The target was a PqqD family protein from Ignavibacteria, possibly a single domain of it, and the binder was an antibody Fv.

Target sequence: MNRLNKLAVNSEGFIFDPTTGDSYTVNPTGLFIINSLREGKEIDQIAEELSKEFEETPEEISSDISDFITHLNTYNIY

Starting Fv: VH: EVQLVESGGGVVQPGRSLRLSCAASGFRFRLHDMHWVRQAPGRGLEWVAVIYNLGGGTHYVDSVKGRFTISRDNSKNTLYLQMNSLRAEDTAVYFCASGTLFGLRGLPYWGQGTLVTVSS VL: DIQMTQSPSSLSASVGDRVTITCRASQSIYKVLNWYQQKPGKAPNLLIFAAYNLQSGVPSRFSGSGSGTEFTLTISSLQPEDFAAYYCLQHFEYPWTFGQGTRLEIK

A model of the two together, with the target as the first chain:
């Protein structure tokens, strides 16, 4: 949570970590998730919103978001 | 487990049209950005187009804009490339490639390609 | 558009050699760069993403480094299966662009 708020994030999906100098790009889905987490939304809220767009269950999307967070930990972003 | 199988390649005359398909399996297709990348014989790789998993957004390399249309049918786990007004320089092996749910790793998964030959 | 320039375009080396391939971007792409290996008649395989991270299953003799405009792929001790073409990819902005490729051949 604290690291997410320190990131520089633009509307094109570019992410820069000023602490490490690392940068990443995400697609619109990744950008939506990151911005929602930065706004303080819970994973379940985000999953409900995305489940409508993907026609997937909220439970499956929650699992996907958790996997994303695991990937962010690999990059030391989360 | 992840499989991407392209089809629809062949020999066509300049100015004609061709539609490529890419059948996907082993992953939840609707959650992935999908791309086309091509490689002319004996040449390097050229990125061609993307269609996002969300919102239907697309991007194209300039040389194909207005002529090629990328699309997807999530109910059939299939990616398409409609190629109109084909030119000799479009001759290439066309690869289907998958992004990820979040777009983080570029193109981790690839098909084996289908050959398109545009003969003068 | 961002142009990616690889060097060398071809390289002859022996098994056991240390080899380095360089990729330069026409503008900063930060660390948003991948390396791919392609064997004749096959699709490319992802080796390295985000400039230095090994894709799962890639041998540890492969490594990547760099940021901004200059990037390197290193093979610390060349093996027979490493003779292939290598490409960098920037995926910082569309259109995504590959380097021209480097052909690594047996000496």
């Amino acid at each position: 949570m604290n690291r997410l708020n320190k990131l520089a994030v633009n509307s094109e999906g570019f992410i820069f970590d000023p602490t490490t100098g690392d940068s990443y790009t995400v697609n619109p889905t990744g950008l939506f998730i990151i911005n929602s987490l930065r706004e303080g939304k819970e994973i379940d809220q985000i999953a409900e919103e995305l489940s409508k767009e993907f026609e997937e269950t909220p439970e499956e999307i929650s699992s996907d978001i958790s996997d994303f967070i695991t990937h962010l930990n690999t990059y030391n972003i989360y | 487990e992840v499989q991407l199988v392209e089809s629809g390649g062949g020999v066509v005359q300049p100015g004609r049209s061709l539609r490529l398909s890419c059948a996907a399996s082993g992953f939840r297709f609707r959650l992935h950005d999908m791309h086309w990348v091509r490689q002319a014989p004996g040449r390097g790789l050229e990125w061609v187009a993307v269609i996002y998993n969300l919102g239907g957004g697309t991007h194209y390399v300039d040389s194909v804009k207005g002529r090629f249309t990328i699309s997807r049918d999530n109910s059939k786990n299939t990616l398409y490339l409609q190629m109109n007004s084909l030119r000799a320089e479009d001759t290439a092996v066309y690869f289907c490639a998958s992004g990820t749910l979040f777009g983080l790793r570029g193109l981790p998964y690839w098909g084996q390609g289908t050959l398109v030959t545009v003969s003068s | 558009d961002i142009q990616m320039t690889q060097s060398p375009s071809s390289l002859s080396a022996s098994v056991g050699d240390r080899v380095t391939i360089t990729c330069r971007a026409s503008q900063s792409i930060y660390k948003v760069l991948n390396w791919y290996q392609q064997k004749p008649g096959k699709a490319p395989n992802l080796l390295i993403f985000a400039a230095y991270n090994l894709q799962s299953g890639v041998p540890s003799r492969f490594s990547g480094s760099g940021s901004g405009t200059e990037f390197t792929l290193t093979i610390s001790s060349l093996q027979p299966e490493d003779f292939a073409a290598y490409y960098c990819l920037q995926h910082f902005e569309y259109p995504w662009t590959f380097g021209q490729g480097t052909r690594l051949e047996i000496k």

The site combined a strand and loop running from G21 to N27, neighboring aromatics such as F14, F54, F68 and Y75, and an acidic patch around E56 and D64. All structures and binding outcomes here are computational predictions, not experimental measurements. Numbering is sequential along each chain. Antibody residues are marked heavy or light, and unmarked residues belong to the target. Each mutant was built on and compared with the template, the best design up to that point.

The first swap, light Y30→Q, replaced a CDR-L1 ring that rested against F14. The calculation disfavored it. The glutamine hydrogen-bonded to S23 but left F14, suggesting that a polar contact was poor compensation for the buried aromatic surface.

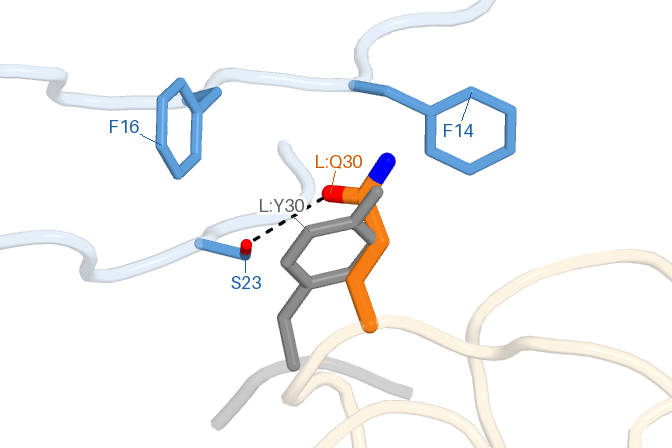
Light Y30→Q near target F14, F16 and S23, with the old side chain gray, the new one orange and target residues blue. Only one of the repeated predictions is pictured each time, with dashes for its possible hydrogen bonds; some don't hold up in repeat predictions, and the text doesn't count them.

Heavy Y52→S removed a CDR-H2 ring lying against P28. This mutant underperformed in silico. Serine hardly reached the proline, and neighboring heavy N53 lost its hydrogen bond to T29. Aromatic faces pair well with proline rings, and this pairing may have steadied the loop.

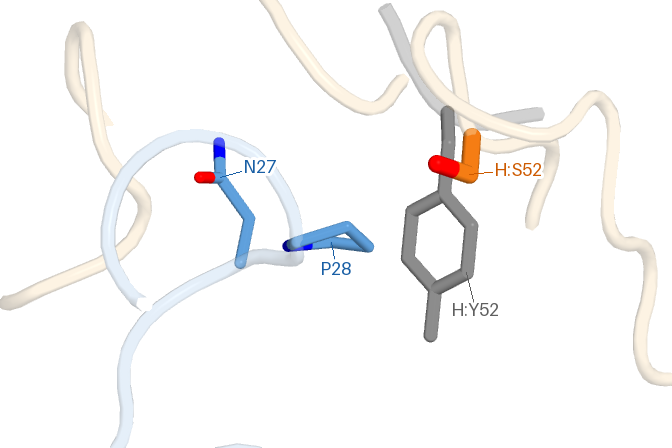
Heavy Y52→S with target N27 and P28.

Heavy N53→G + light N53→R changed two asparagines, the heavy one bonded to T29 and touching F54, the light one grazing Y75. The pair was predicted to improve binding and became the template. Glycine gave up the T29 bond, while arginine formed a salt bridge with D22, hydrogen-bonded to Y24 and the Y75 backbone, and lay against Y75. A long cation suits an acid flanked by tyrosines and plausibly explained the gain, though neither swap was tested alone.

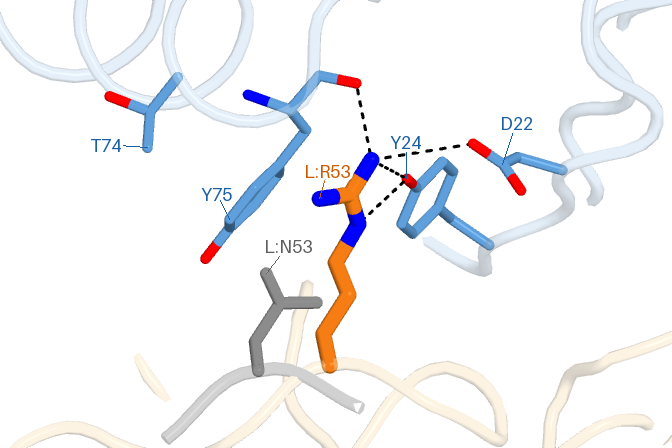
Light N53→R with target D22, Y24, T74 and Y75.

In heavy Y52→A + heavy G103→F, the residues replaced were the partner of P28 and a CDR-H3 glycine skimming T25 through N27. The calculation strongly disfavored the mutant. Alanine made no stable contact. Phenylalanine reached Y24 and V26, but light V32 and light A50 both lost Y24, so crowding may have compounded the loss of the tyrosine.

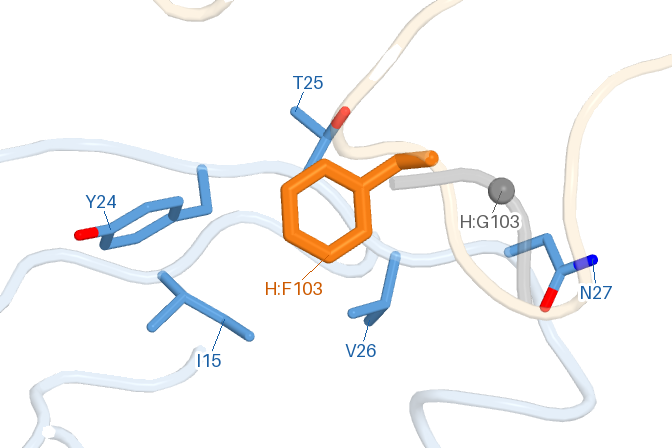
Heavy G103→F with target I15, Y24, T25, V26 and N27.

Heavy F102→S + light Y30→M exchanged a CDR-H3 residue that touched G30, I33, D64 and F68 while bonding backbone to backbone with N27, and the light-chain ring on F14. Predicted binding was essentially unchanged, and the template stayed. Serine kept the backbone bond and F68, and methionine settled against F16 and S23. Heavy L101 picked up T29 and I33, perhaps covering for the missing phenylalanine.

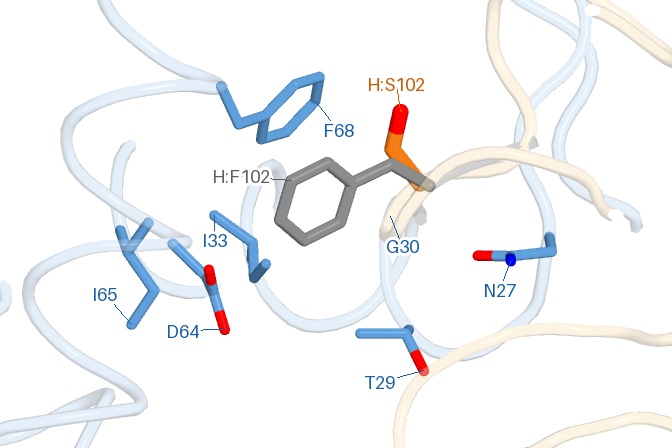
Heavy F102→S with target N27, T29, G30, I33, D64, I65 and F68.

Heavy L31→V shortened a CDR-H1 side chain that leaned on F54. It outperformed the template in silico and replaced it. Valine sat against D64, and heavy R28 gained a salt bridge with D67 and a hydrogen bond to S63, although heavy L54 and heavy L101 lost contacts. The smaller residue may have let the loop settle closer to the acidic helix.

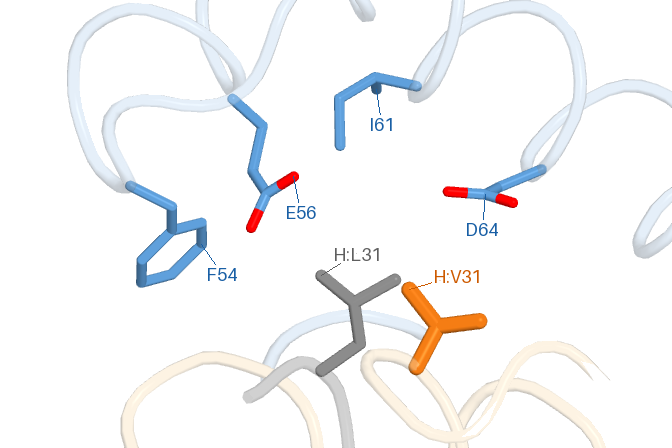
Heavy L31→V with target F54, E56, I61 and D64.

Heavy P108→A altered a CDR-H3 position with no lasting target contact. The calculation was indifferent, and the swap was not kept. Alanine also stayed clear of the target, and the proline's rigidity seemed dispensable.

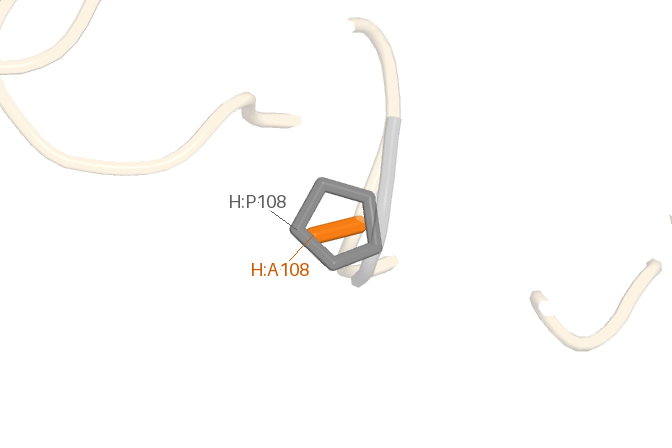
Heavy P108→A, with no target residue close enough to be drawn.

Heavy R28→K + heavy L54→M involved the arginine engaging S63, D64 and D67 and a leucine beside F54. The mutant drew level in silico, leaving the template in place. Lysine preserved the hydrogen bond and both salt bridges, while methionine touched F54 and I61. Conserving charge at one site and hydrophobicity at the other apparently sufficed.

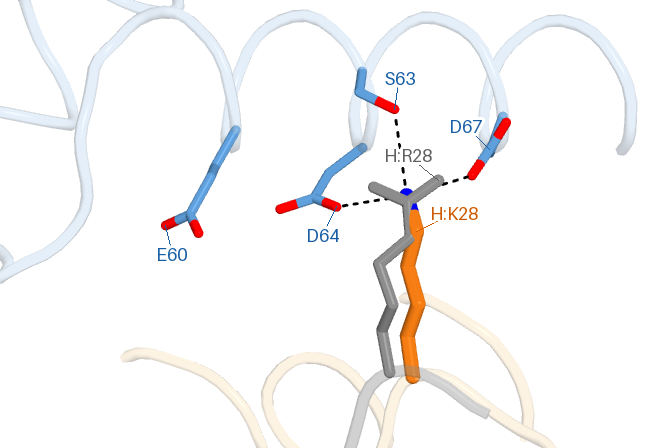
Heavy R28→K with target E60, S63, D64 and D67.

Heavy D33→Y + light K31→Y replaced an aspartate hydrogen-bonded to N27 and a lysine that paired with D22 and made a backbone hydrogen bond with S23. The swaps were predicted to impair binding severely. No reliable bound arrangement emerged, so new contacts could not be assigned. Lost polar pairings or added bulk at either site could have been responsible.

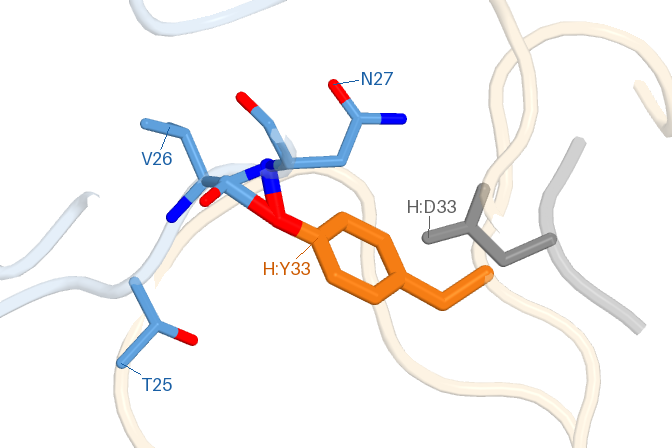
Heavy D33→Y with target T25, V26 and N27.

Heavy F102→R + heavy L104→I changed the CDR-H3 residues that shared F68, the first also covering T29, G30, I33 and D64, the second Y75. This mutant underperformed by a wide margin in silico, and the Fv shifted on the target. Arginine kept the N27 backbone bond, G30 and F68 but lost the rest, while isoleucine moved to Y24, V26 and Y78. A charge on this largely nonpolar surface, the altered branching, or both may have unseated the loop.

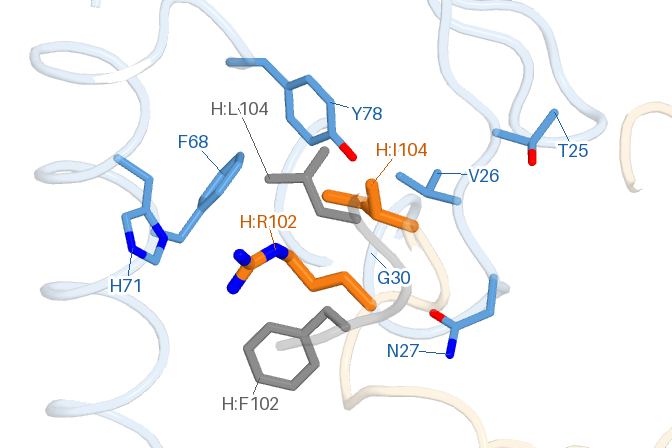
Heavy F102→R + heavy L104→I with target T25, V26, N27, G30, F68, H71 and Y78.

Heavy R28→N + heavy F102→I replaced the arginine bridging D64 and D67 and the ring spanning T29 to F68. The calculation disfavored the combination. Asparagine offered only hydrogen bonds, to E56 and D64, and isoleucine retained just G30, F68 and the backbone bond. Since lysine had been tolerated at heavy 28, lost charge was a plausible contributor.

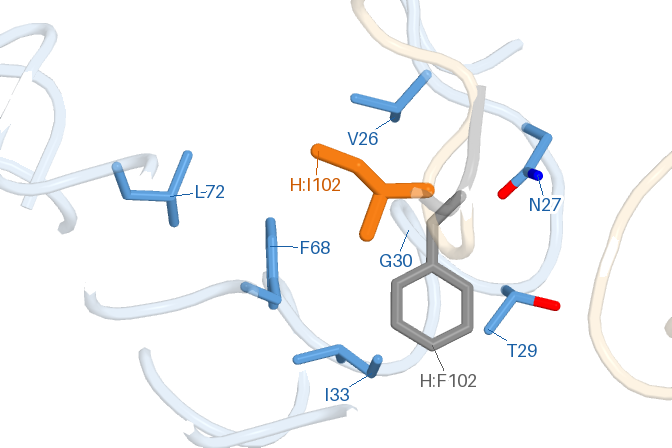
Heavy F102→I with target V26, N27, T29, G30, I33, F68 and L72.

Heavy L54→I + light V32→T modified the leucine beside F54 and a valine lying across F14, S23, Y24 and T25. Binding was predicted to suffer. Isoleucine actually added P28, T29 and E53, and threonine lost only S23, so the contacts gave no clear explanation. Partly burying a hydroxyl may have been costly.

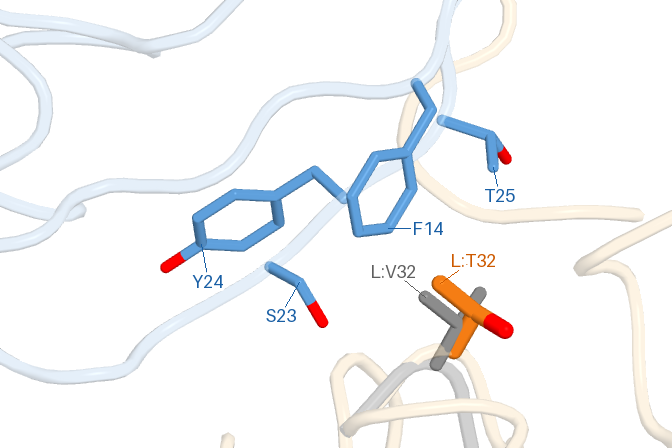
Light V32→T with target F14, S23, Y24 and T25.

Light Y30→T returned to the tyrosine on F14. It underperformed in silico. Threonine touched only S23, and light K31 lost its backbone bond to that residue. With the glutamine and methionine mutants, this suggested a preference for a sizable hydrophobic group able to reach F14 or F16.

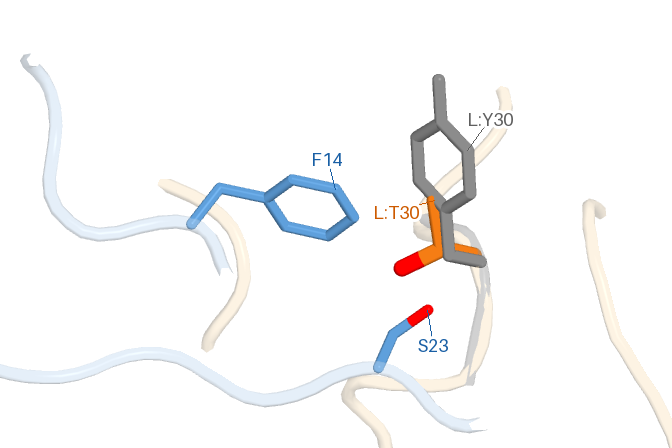
Light Y30→T with target F14 and S23.

Heavy H32→Y + heavy F102→G changed a histidine with no stable target contact and the phenylalanine set among T29, G30, I33, D64 and F68. The calculation disfavored them. Tyrosine stayed off the target, and glycine kept only the N27 backbone bond. Even the tolerated serine at heavy 102 had touched F68, so losing that contact, or loosening the loop, may have contributed.

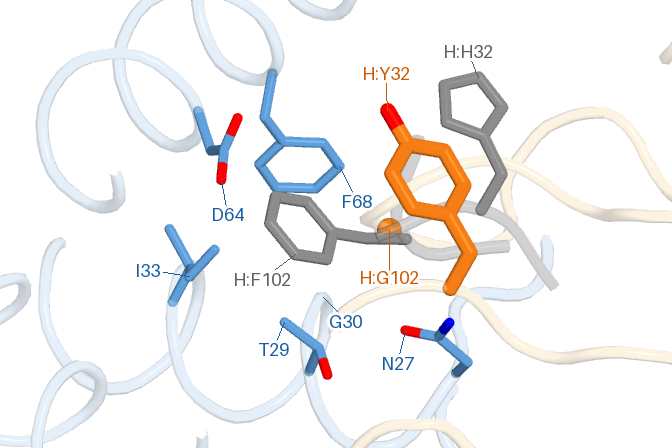
Heavy F102→G + heavy H32→Y with target N27, T29, G30, I33, D64 and F68.

Heavy G53→D + heavy G106→A replaced two glycines, neither in steady contact with the target. The mutant was favored by the calculation and became the template. Aspartate hydrogen-bonded to both N27 and T29 and touched F54, while heavy R28 traded S63 and D67 for E56. A carboxylate suits these hydrogen-bond donors at the start of a helix, though the alanine, still out of contact, might also have helped by stiffening CDR-H3.

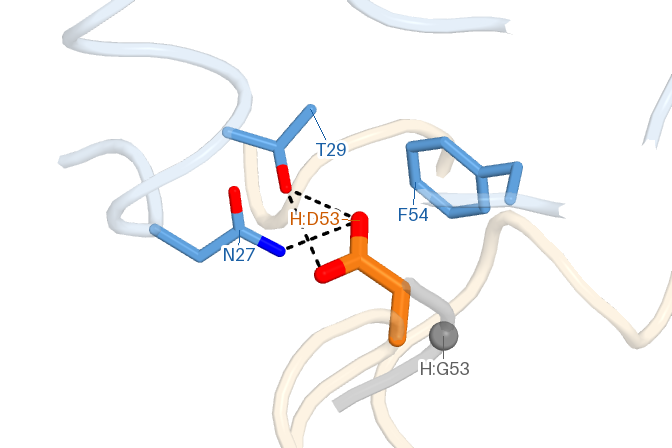
Heavy G53→D with target N27, T29 and F54.

Heavy D33→N + heavy D53→S neutralized both aspartates bonded to N27, the second of which also held T29. The change was predicted to impair binding sharply. Asparagine touched N27 without hydrogen-bonding, and serine merely brushed T29. Earlier templates had managed without an acid at heavy 53, which hinted that heavy D33, or having at least one carboxylate here, mattered most.

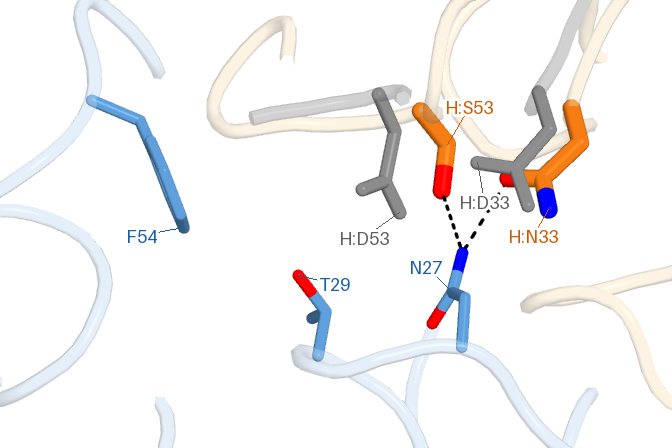
Heavy D33→N + heavy D53→S with target N27, T29 and F54.

Heavy L101→P replaced a leucine touching D64, D67 and F68. The calculation found little difference, and the template was retained. Proline only grazed F68, so the leucine's contacts apparently added little, or a more rigid loop offset their loss.

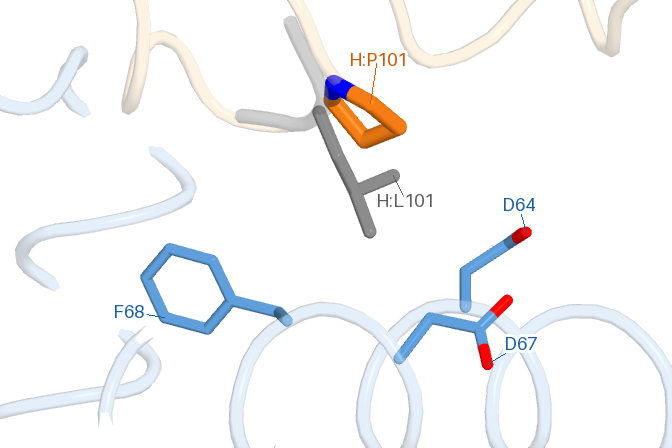
Heavy L101→P with target D64, D67 and F68.

Heavy L54→A trimmed the side chain lying against E53 and F54. It performed on a par with the template in silico and was not adopted. Alanine still touched F54, suggesting that bulk was unnecessary here.

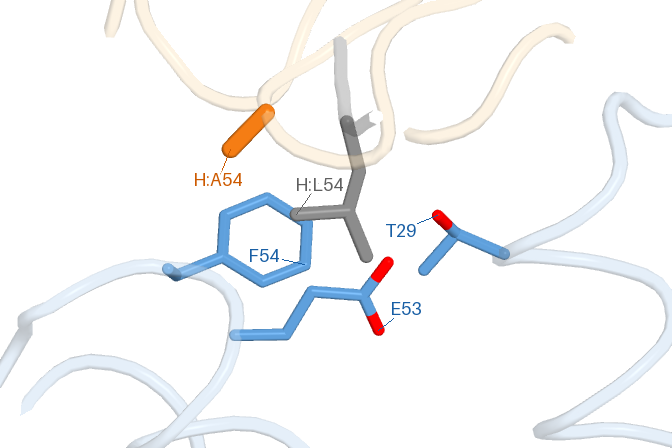
Heavy L54→A with target T29, E53 and F54.

The best design was therefore the template from heavy G53→D + heavy G106→A. Relative to the start it carried heavy L31→V + heavy N53→D + heavy G106→A + light N53→R. It was predicted to bind far better, with a confidently modelled interface.

Final Fv: VH: EVQLVESGGGVVQPGRSLRLSCAASGFRFRVHDMHWVRQAPGRGLEWVAVIYDLGGGTHYVDSVKGRFTISRDNSKNTLYLQMNSLRAEDTAVYFCASGTLFGLRALPYWGQGTLVTVSS VL: DIQMTQSPSSLSASVGDRVTITCRASQSIYKVLNWYQQKPGKAPNLLIFAAYRLQSGVPSRFSGSGSGTEFTLTISSLQPEDFAAYYCLQHFEYPWTFGQGTRLEIK

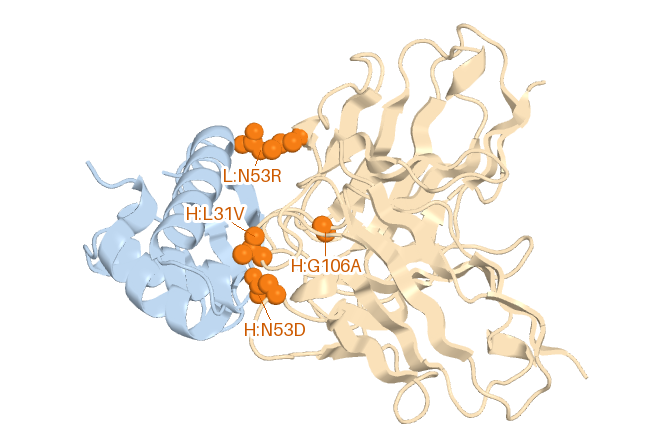
The final complex, with the target pale blue, the binder pale orange and side chains that differ from the start as orange spheres.

Overall, the predictions favored carboxylates at heavy 33 and 53 around N27 and T29, and cations facing the target's acids: heavy 28 toward E56 and D64, and light 31 and 53 toward D22. They favored an aromatic at heavy 52 over P28, a large hydrophobic residue at light 30 near F14, and compact valine at heavy 31. In CDR-H3, the preferred arrangement kept the heavy 102 backbone bond to N27, with phenylalanine there and leucine at heavy 104 covering F68, although serine at heavy 102 was tolerated in one pairing. Heavy 54, 101 and 108 allowed some substitution. The calculation argued against shrinking heavy Y52 or putting glutamine or threonine at light 30. On the less certain evidence of paired swaps, it also argued against stripping the charges from these positions, adding bulk at heavy 103, placing arginine or glycine at heavy 102, or making light 32 polar.